Biochemist: The target is an ester cyclase from Halobacteria, with this sequence: MEDQEQTEAENKAVVRDFIDAVFVEKDVEVADDFLRADYHEYATGNGESFRSREEFKAGNADFFAAFPDLSVTENGCIAEGDIVVYQHTLIGTHHGELLDAEPTGNEITLENVGVFRIEGGKIAELYLYADTISLLRRLGIVPEDPVAE

The starting minibinder is: GSSELVSVTKVKEGKNVNIILRKKGTKRKAVIQVPRSEVSDENAEEIVEFLQDNPELVLKIIDYFGGKKDDDDN

Folding the sequences together gives this model.
Amino acid sequence: MEDQEQTEAENKAVVRDFIDAVFVEKDVEVADDFLRADYHEYATGNGESFRSREEFKAGNADFFAAFPDLSVTENGCIAEGDIVVYQHTLIGTHHGELLDAEPTGNEITLENVGVFRIEGGKIAELYLYADTISLLRRLGIVPEDPVAE
Amino acid sequence: GSSELVSVTKVKEGKNVNIILRKKGTKRKAVIQVPRSEVSDENAEEIVEFLQDNPELVLKIIDYFGGKKDDDDN
Repeated sequence: MEDQEQTEAENKAVVRDFIDAVFVEKDVEVADDFLRADYHEYATGNGESFRSREEFKAGNADFFAAFPDLSVTENGCIAEGDIVVYQHTLIGTHHGELLDAEPTGNEITLENVGVFRIEGGKIAELYLYADTISLLRRLGIVPEDPVAE
Repeated sequence: GSSELVSVTKVKEGKNVNIILRKKGTKRKAVIQVPRSEVSDENAEEIVEFLQDNPELVLKIIDYFGGKKDDDDN
């Protein structure tokens, strides 16, 4: 229906604006305009463990400090009802401490998918499918694998 | 060695090797999913042994990706 298509277009815009305002501009405090107060972020395989809105802000403040040149490339964005799937690539250079890893100067290229649920014009939930092993290797805190070259 | 505070194990699941990081005595965990094509058996063992020897790092990874809330409270 036209109303559903308009809502889905609006939901995609919420996600895209969130990515621009928070990740492109590297401003965690603006996340309060996009994330519900009861926001839950679930990472791949963590079961019922989640990050709250405040933990999202703290974790990404650390991430932006570690990768001050971080950029985001949108690879795809689709909506169905109140769900938005956002496929993206994060690119940056490790120039700050993260997880006790001193800066390595390594580049990261992380191909991620976020599944967002929109409620009342804000993001209520995120299911993040992130390339964690690549990050940890490029931070220099787990052993590299010659086969994975 | 092993820590009384954390456990690190690996499980082969389909096309992945999952490295499971747990805070003992809680349901708190983080999982590092690695496609089997991107890790040798030797490197997977090496990663597990390294993490087993670095329990403070394991706790930080669990907190960073899973937050500080106990799964039992959710």

Structural biologist: All structures and binding effects here are computed predictions rather than laboratory measurements.

Biochemist: What happens to binding if we go with Y64I/N74D in the binder?

Structural biologist: It is predicted to get far weaker, so the start remains the running best. Binder Tyr64, in helix 2, lies against target Gly59, Leu98 and Leu99 and hydrogen-bonds to the Gly59 backbone, while binder Asn74 has no steady contact. The variant cannot be placed reliably. Isoleucine lacks tyrosine's reach and hydroxyl, a plausible cause, though neither mutation is isolated.

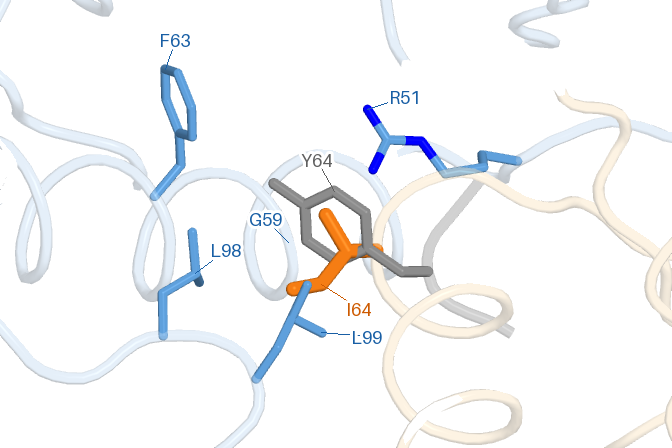
Y64I, with the old side chain gray, the new one orange, and target Arg51, Gly59, Phe63, Leu98 and Leu99 blue. These views use one predicted model apiece and draw its polar contacts as dashes; a bond that most other predictions lack is treated as absent in the text.

Biochemist: Does the I47L variant retain less affinity than the running best?

Structural biologist: Yes, it is predicted to retain less, and is dropped. Ile47, in binder helix 1, packs against target Val142 and Pro143; with leucine, no dependable binding mode emerges. Both are similarly hydrophobic, so the branching probably matters.

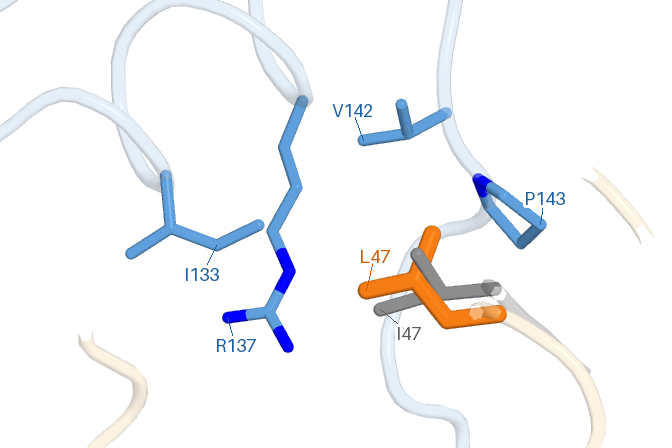
I47L with target Ile133, Arg137, Val142 and Pro143.

Biochemist: In short, what is the expected effect of E38N/L57F?

Structural biologist: It is expected to diminish binding greatly, so neither mutation stays. The backbone of binder loop residue Glu38 hydrogen-bonds to target Arg137, and Leu57 in helix 2 rests on target Ile141. The variant's placement is uncertain. Asparagine could offer the same backbone bond, so crowding by phenylalanine is my unconfirmed suspicion.

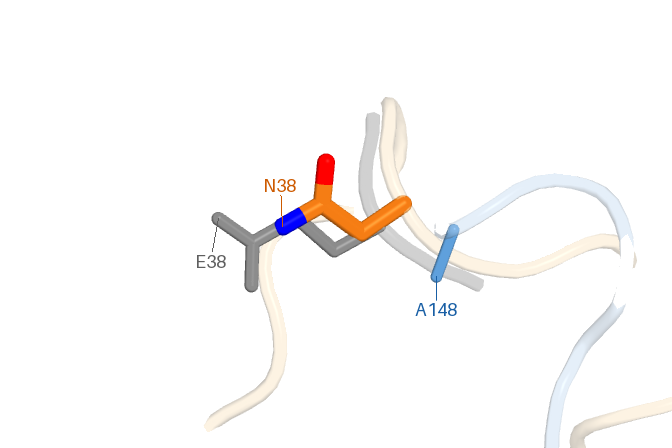
E38N, overlaid on the earlier design's pose, with target Ala148.

Biochemist: Which direction does binding move with Q33K?

Structural biologist: It stays about flat in the prediction, and Gln33 is kept. Either residue on binder strand 3 leans on target Thr44, so the added charge seems to offer nothing.

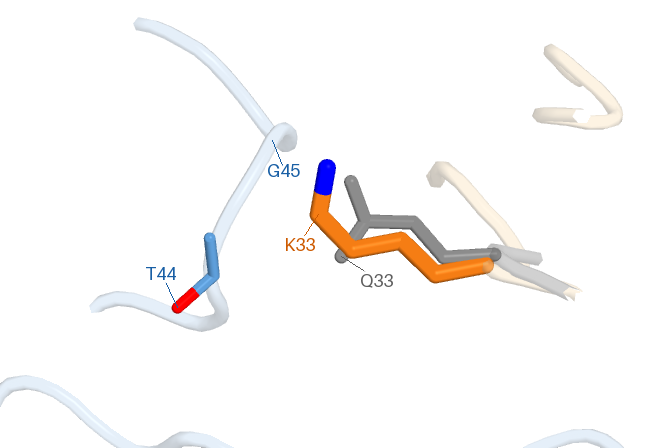
Q33K with target Thr44 and Gly45.

Biochemist: What happens to binding with E46M?

Structural biologist: Nothing much; it is modelled as roughly unchanged, and Glu46 stays. This binder helix 1 position trades contact with target Pro143 for target Pro146, apparently an even exchange.

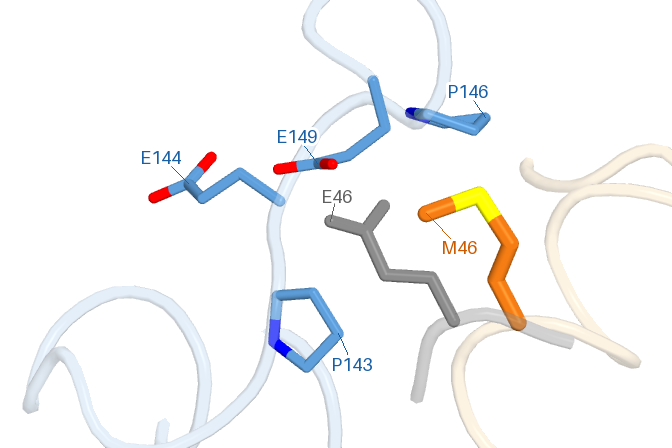
E46M with target Pro143, Glu144, Pro146 and Glu149.

Biochemist: Does E38S/I61E hold less affinity than the running best?

Structural biologist: Yes, far less by prediction, and it is set aside. Binder Glu38 bonds to target Arg137 through its backbone, while Ile61 in helix 2 grazes target Leu99 and Leu136. The variant has no trustworthy placement. A charge beside those leucines would probably be costly, but the serine may contribute.

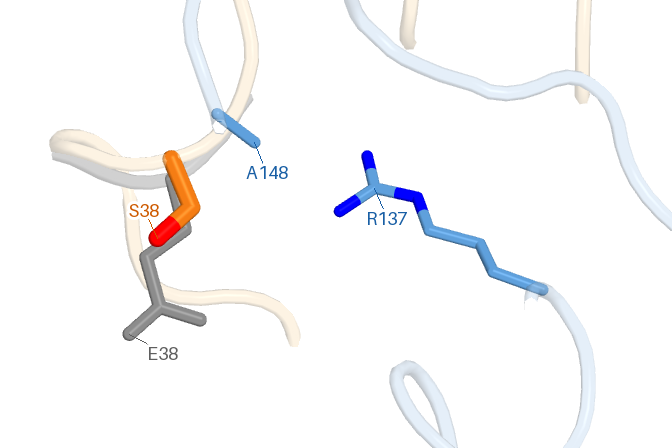
E38S, overlaid on the earlier design's pose, with target Arg137 and Ala148.

Biochemist: Briefly, what should I expect from L59I?

Structural biologist: Essentially no effect on predicted binding, so Leu59 remains. Neither side chain at this spot in binder helix 2 keeps steady contact with the target.

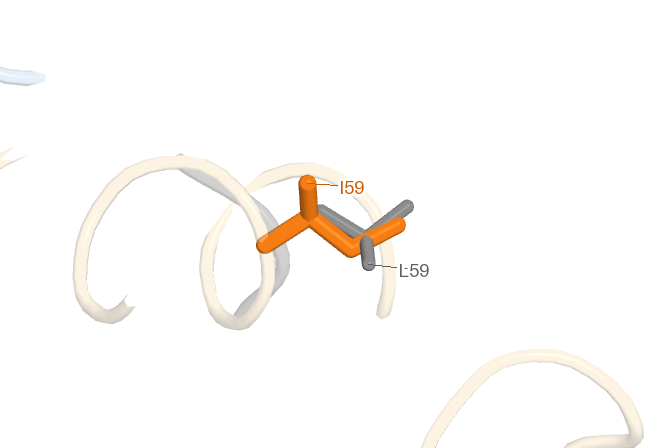
L59I, with no target residue close enough to draw.

Biochemist: Which way does binding move with V34M/F50Q?

Structural biologist: Upward in the prediction, making this the running best. On binder strand 3, Met34 meets target Ile133 as valine does. In helix 1, Phe50 packs against target Ile141 and Pro143, whereas Gln50 only brushes that stretch. Binder Leu51 gains contact with target Val142, while binder Val31 loses its backbone bond to target Asn46. Removing the ring may let the helix settle differently, though this pair alone cannot assign credit.

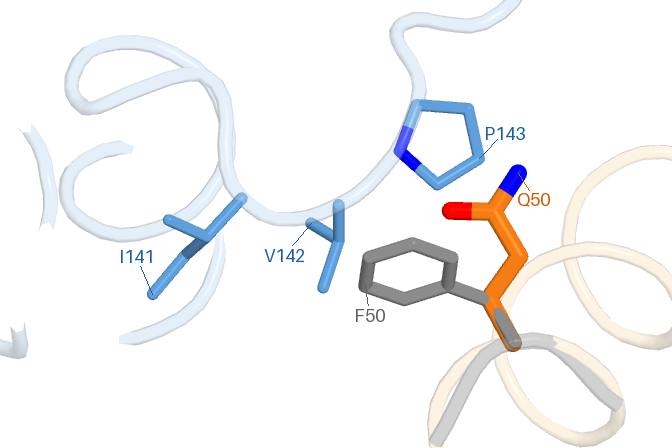
F50Q with target Ile141, Val142 and Pro143.

Biochemist: What happens if we add K60Y?

Structural biologist: Predicted binding gets much weaker, so Lys60 stays. From binder helix 2, it lies against target Asp100 and forms a salt bridge. The variant finds no convincing position, plausibly because tyrosine cannot pair charges with that aspartate.

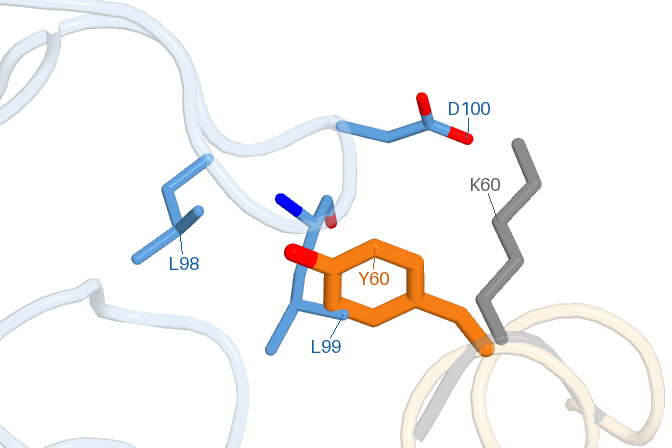
K60Y, overlaid on the earlier design's pose, with target Leu98, Leu99 and Asp100.

Biochemist: Does K60Y/K68R retain less affinity than the running best?

Structural biologist: Yes, its computed affinity is far lower, and it is dropped. Binder loop residue Lys68 bonds to target Glu55 through its backbone, which arginine could also do. Placement is again unreliable, and the missing salt bridge to target Asp100 probably suffices to explain the loss.

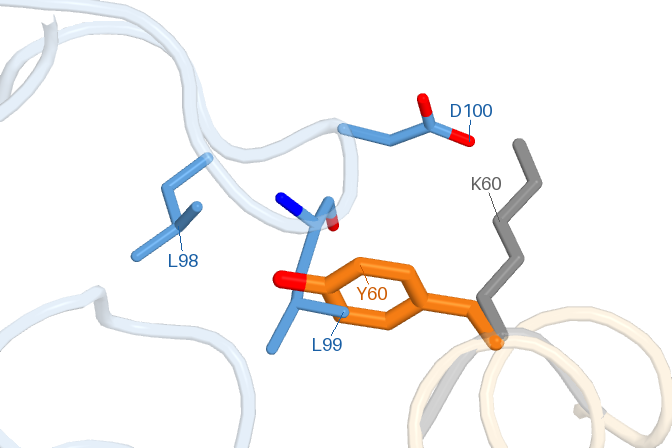
K60Y from the paired variant, overlaid on the earlier design's pose, with target Leu98, Leu99 and Asp100.

Biochemist: What is the expected effect of A30L?

Structural biologist: It is expected to enhance binding, and joins the running best. Ala30 on binder strand 3 has no steady contact, while leucine just reaches target Ala43 and Thr44. Binder Ile32 shifts from target Leu136 to Thr132, and binder Glu46 eases off target Pro143. The larger side chain may reseat the strand, but such light contacts do not fully explain the gain.

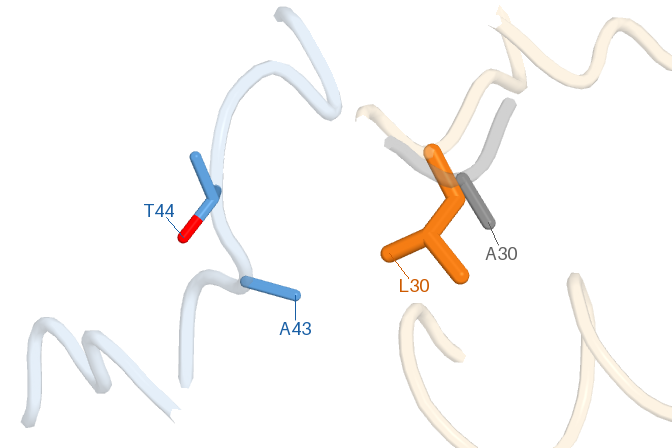
A30L with target Ala43 and Thr44.

Biochemist: Which direction does binding take with I32Q/K69I?

Structural biologist: Downward, as modelled, so neither is carried forward. On binder strand 3, Gln32 keeps isoleucine's contacts with target Thr132 and Ile133 and adds a hydrogen bond to the Thr132 backbone. Binder loop position 69 keeps its packing and backbone bond with target Phe50. The contacts leave the loss unexplained, though burying a polar amide may cost more than the bond repays.

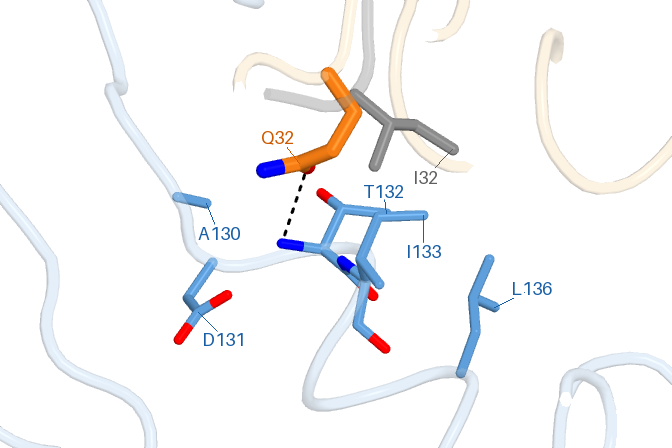
I32Q with target Asp131, Thr132, Ile133 and Leu136.

Biochemist: What happens to binding if we go with M34V?

Structural biologist: It is predicted to improve, and this becomes the running best. Both side chains sit against target Ile133, but with valine restored, binder Glu38 regains its backbone bond to target Arg137. Compact, beta-branched valine probably suits the strand better. This also suggests that F50Q drives the gain of V34M/F50Q.

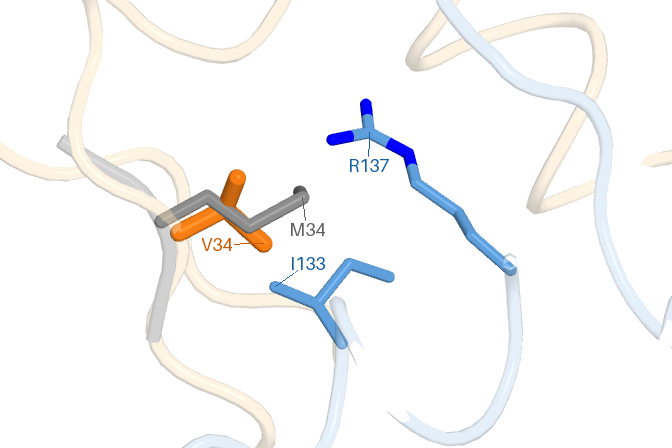
M34V with target Ile133 and Arg137.

Biochemist: Does Q50F/I61L keep less affinity than the running best?

Structural biologist: Yes, much less in the prediction, so Gln50 and Ile61 stay. Binder Phe50 adds target Ile141 to the Pro143 contact, and binder Leu61 adds target Leu136 to the Leu99 contact. Yet binder Ile47, Leu51 and Leu57 lose their packing against target Pro143, Val142 and Leu99, respectively, and binder Glu38 nears the like charge of target Asp131. Local gains seem to disturb the wider fit, with either mutation possibly responsible.

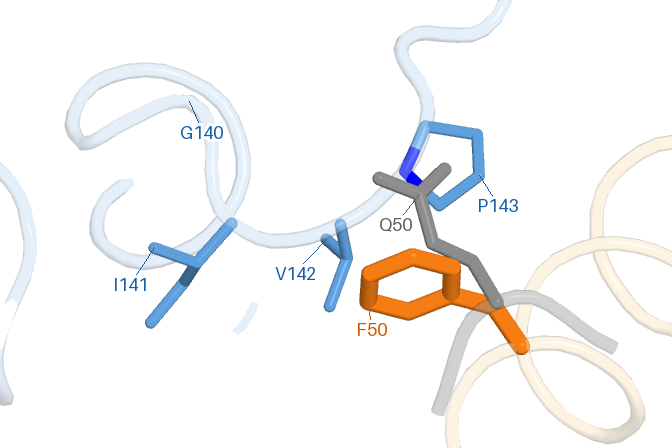
Q50F with target Gly140, Ile141, Val142 and Pro143.

Biochemist: What effect should E46Y/I61F have?

Structural biologist: It is expected to diminish binding sharply, and is not kept. Binder Glu46 only skims target Pro143, while binder Ile61 rests on target Leu99. With both rings present, no reliable complex emerges. Crowding at position 61 is plausible, but the tyrosine's part is unknown.

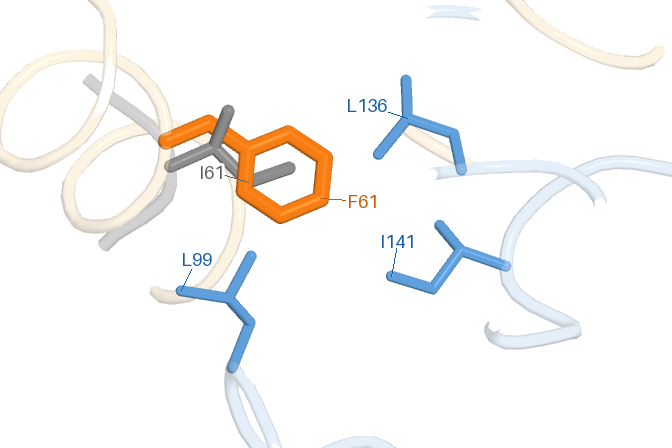
I61F with target Leu99, Leu136 and Ile141.

Biochemist: Where does binding move with N43V?

Structural biologist: Downward by prediction, so Asn43 stays. In binder helix 1, it hydrogen-bonds to target Arg137 and the backbone of Pro143 and Glu144, and lies against Asp145. Valine keeps only the packing, and binder Ser40 loses a hydrogen bond to target Asp145. The amide appears to hold this polar network together.

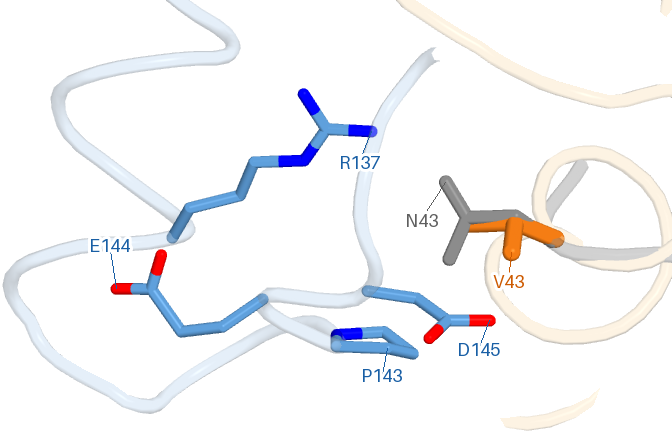
N43V with target Arg137, Pro143, Glu144 and Asp145.

Biochemist: What happens with N43E?

Structural biologist: Modelled binding gets weaker, leaving the running best unchanged. Binder Glu43 touches target Pro146 but loses asparagine's hydrogen bonds and puts a negative charge near target Asp145. Binder Ser40 also loses its bonds to that aspartate. Glutamate cannot donate hydrogen bonds as the amide does, and repulsion probably adds to the cost.

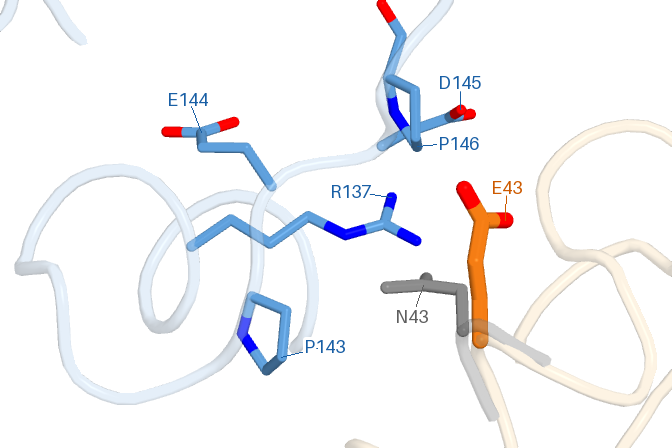
N43E with target Arg137, Pro143, Glu144, Asp145 and Pro146.

Biochemist: Which design is best overall?

Structural biologist: The start with A30L/F50Q, since position 34 returns to valine. It is predicted to bind far better than the start, with a confidently modelled interface. Its sequence is: GSSELVSVTKVKEGKNVNIILRKKGTKRKLVIQVPRSEVSDENAEEIVEQLQDNPELVLKIIDYFGGKKDDDDN

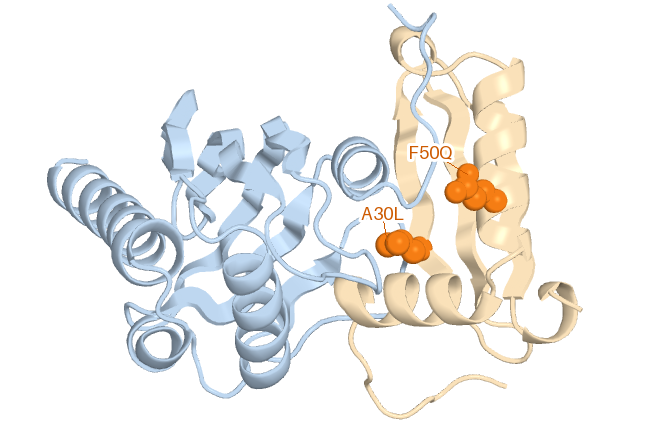
The whole final complex, target pale blue and binder pale orange, with the A30L/F50Q side chains as orange spheres.

Biochemist: What does this target want from a binder?

Structural biologist: The predictions favor closely fitted hydrophobic side chains supported by specific polar contacts. On binder strand 3, that means Leu30 near target Ala43 and Thr44, with Ile32 and compact Val34 against target Ile133. In helix 1, they favor Ile47 and Leu51 against target Val142, glutamine over phenylalanine at 50, and the Asn43 amide, which works with binder Ser40 to hold the target loop around Asp145. In helix 2, they favor positive Lys60 opposite target Asp100 and, on evidence from paired mutations only, aliphatic Leu57 and Ile61 and aromatic Tyr64 around target Leu99.

They disfavor losing the charge at binder position 60, valine or an acid at 43, and even leucine at 47. More tentatively, they argue against a polar residue at 32, a ring at 57, or replacing Ile61 or Tyr64. Binder positions 33, 46 and 59 tolerate the single mutations considered. Throughout, the fit of the whole interface appears to matter more for predicted binding than extra contacts at one residue.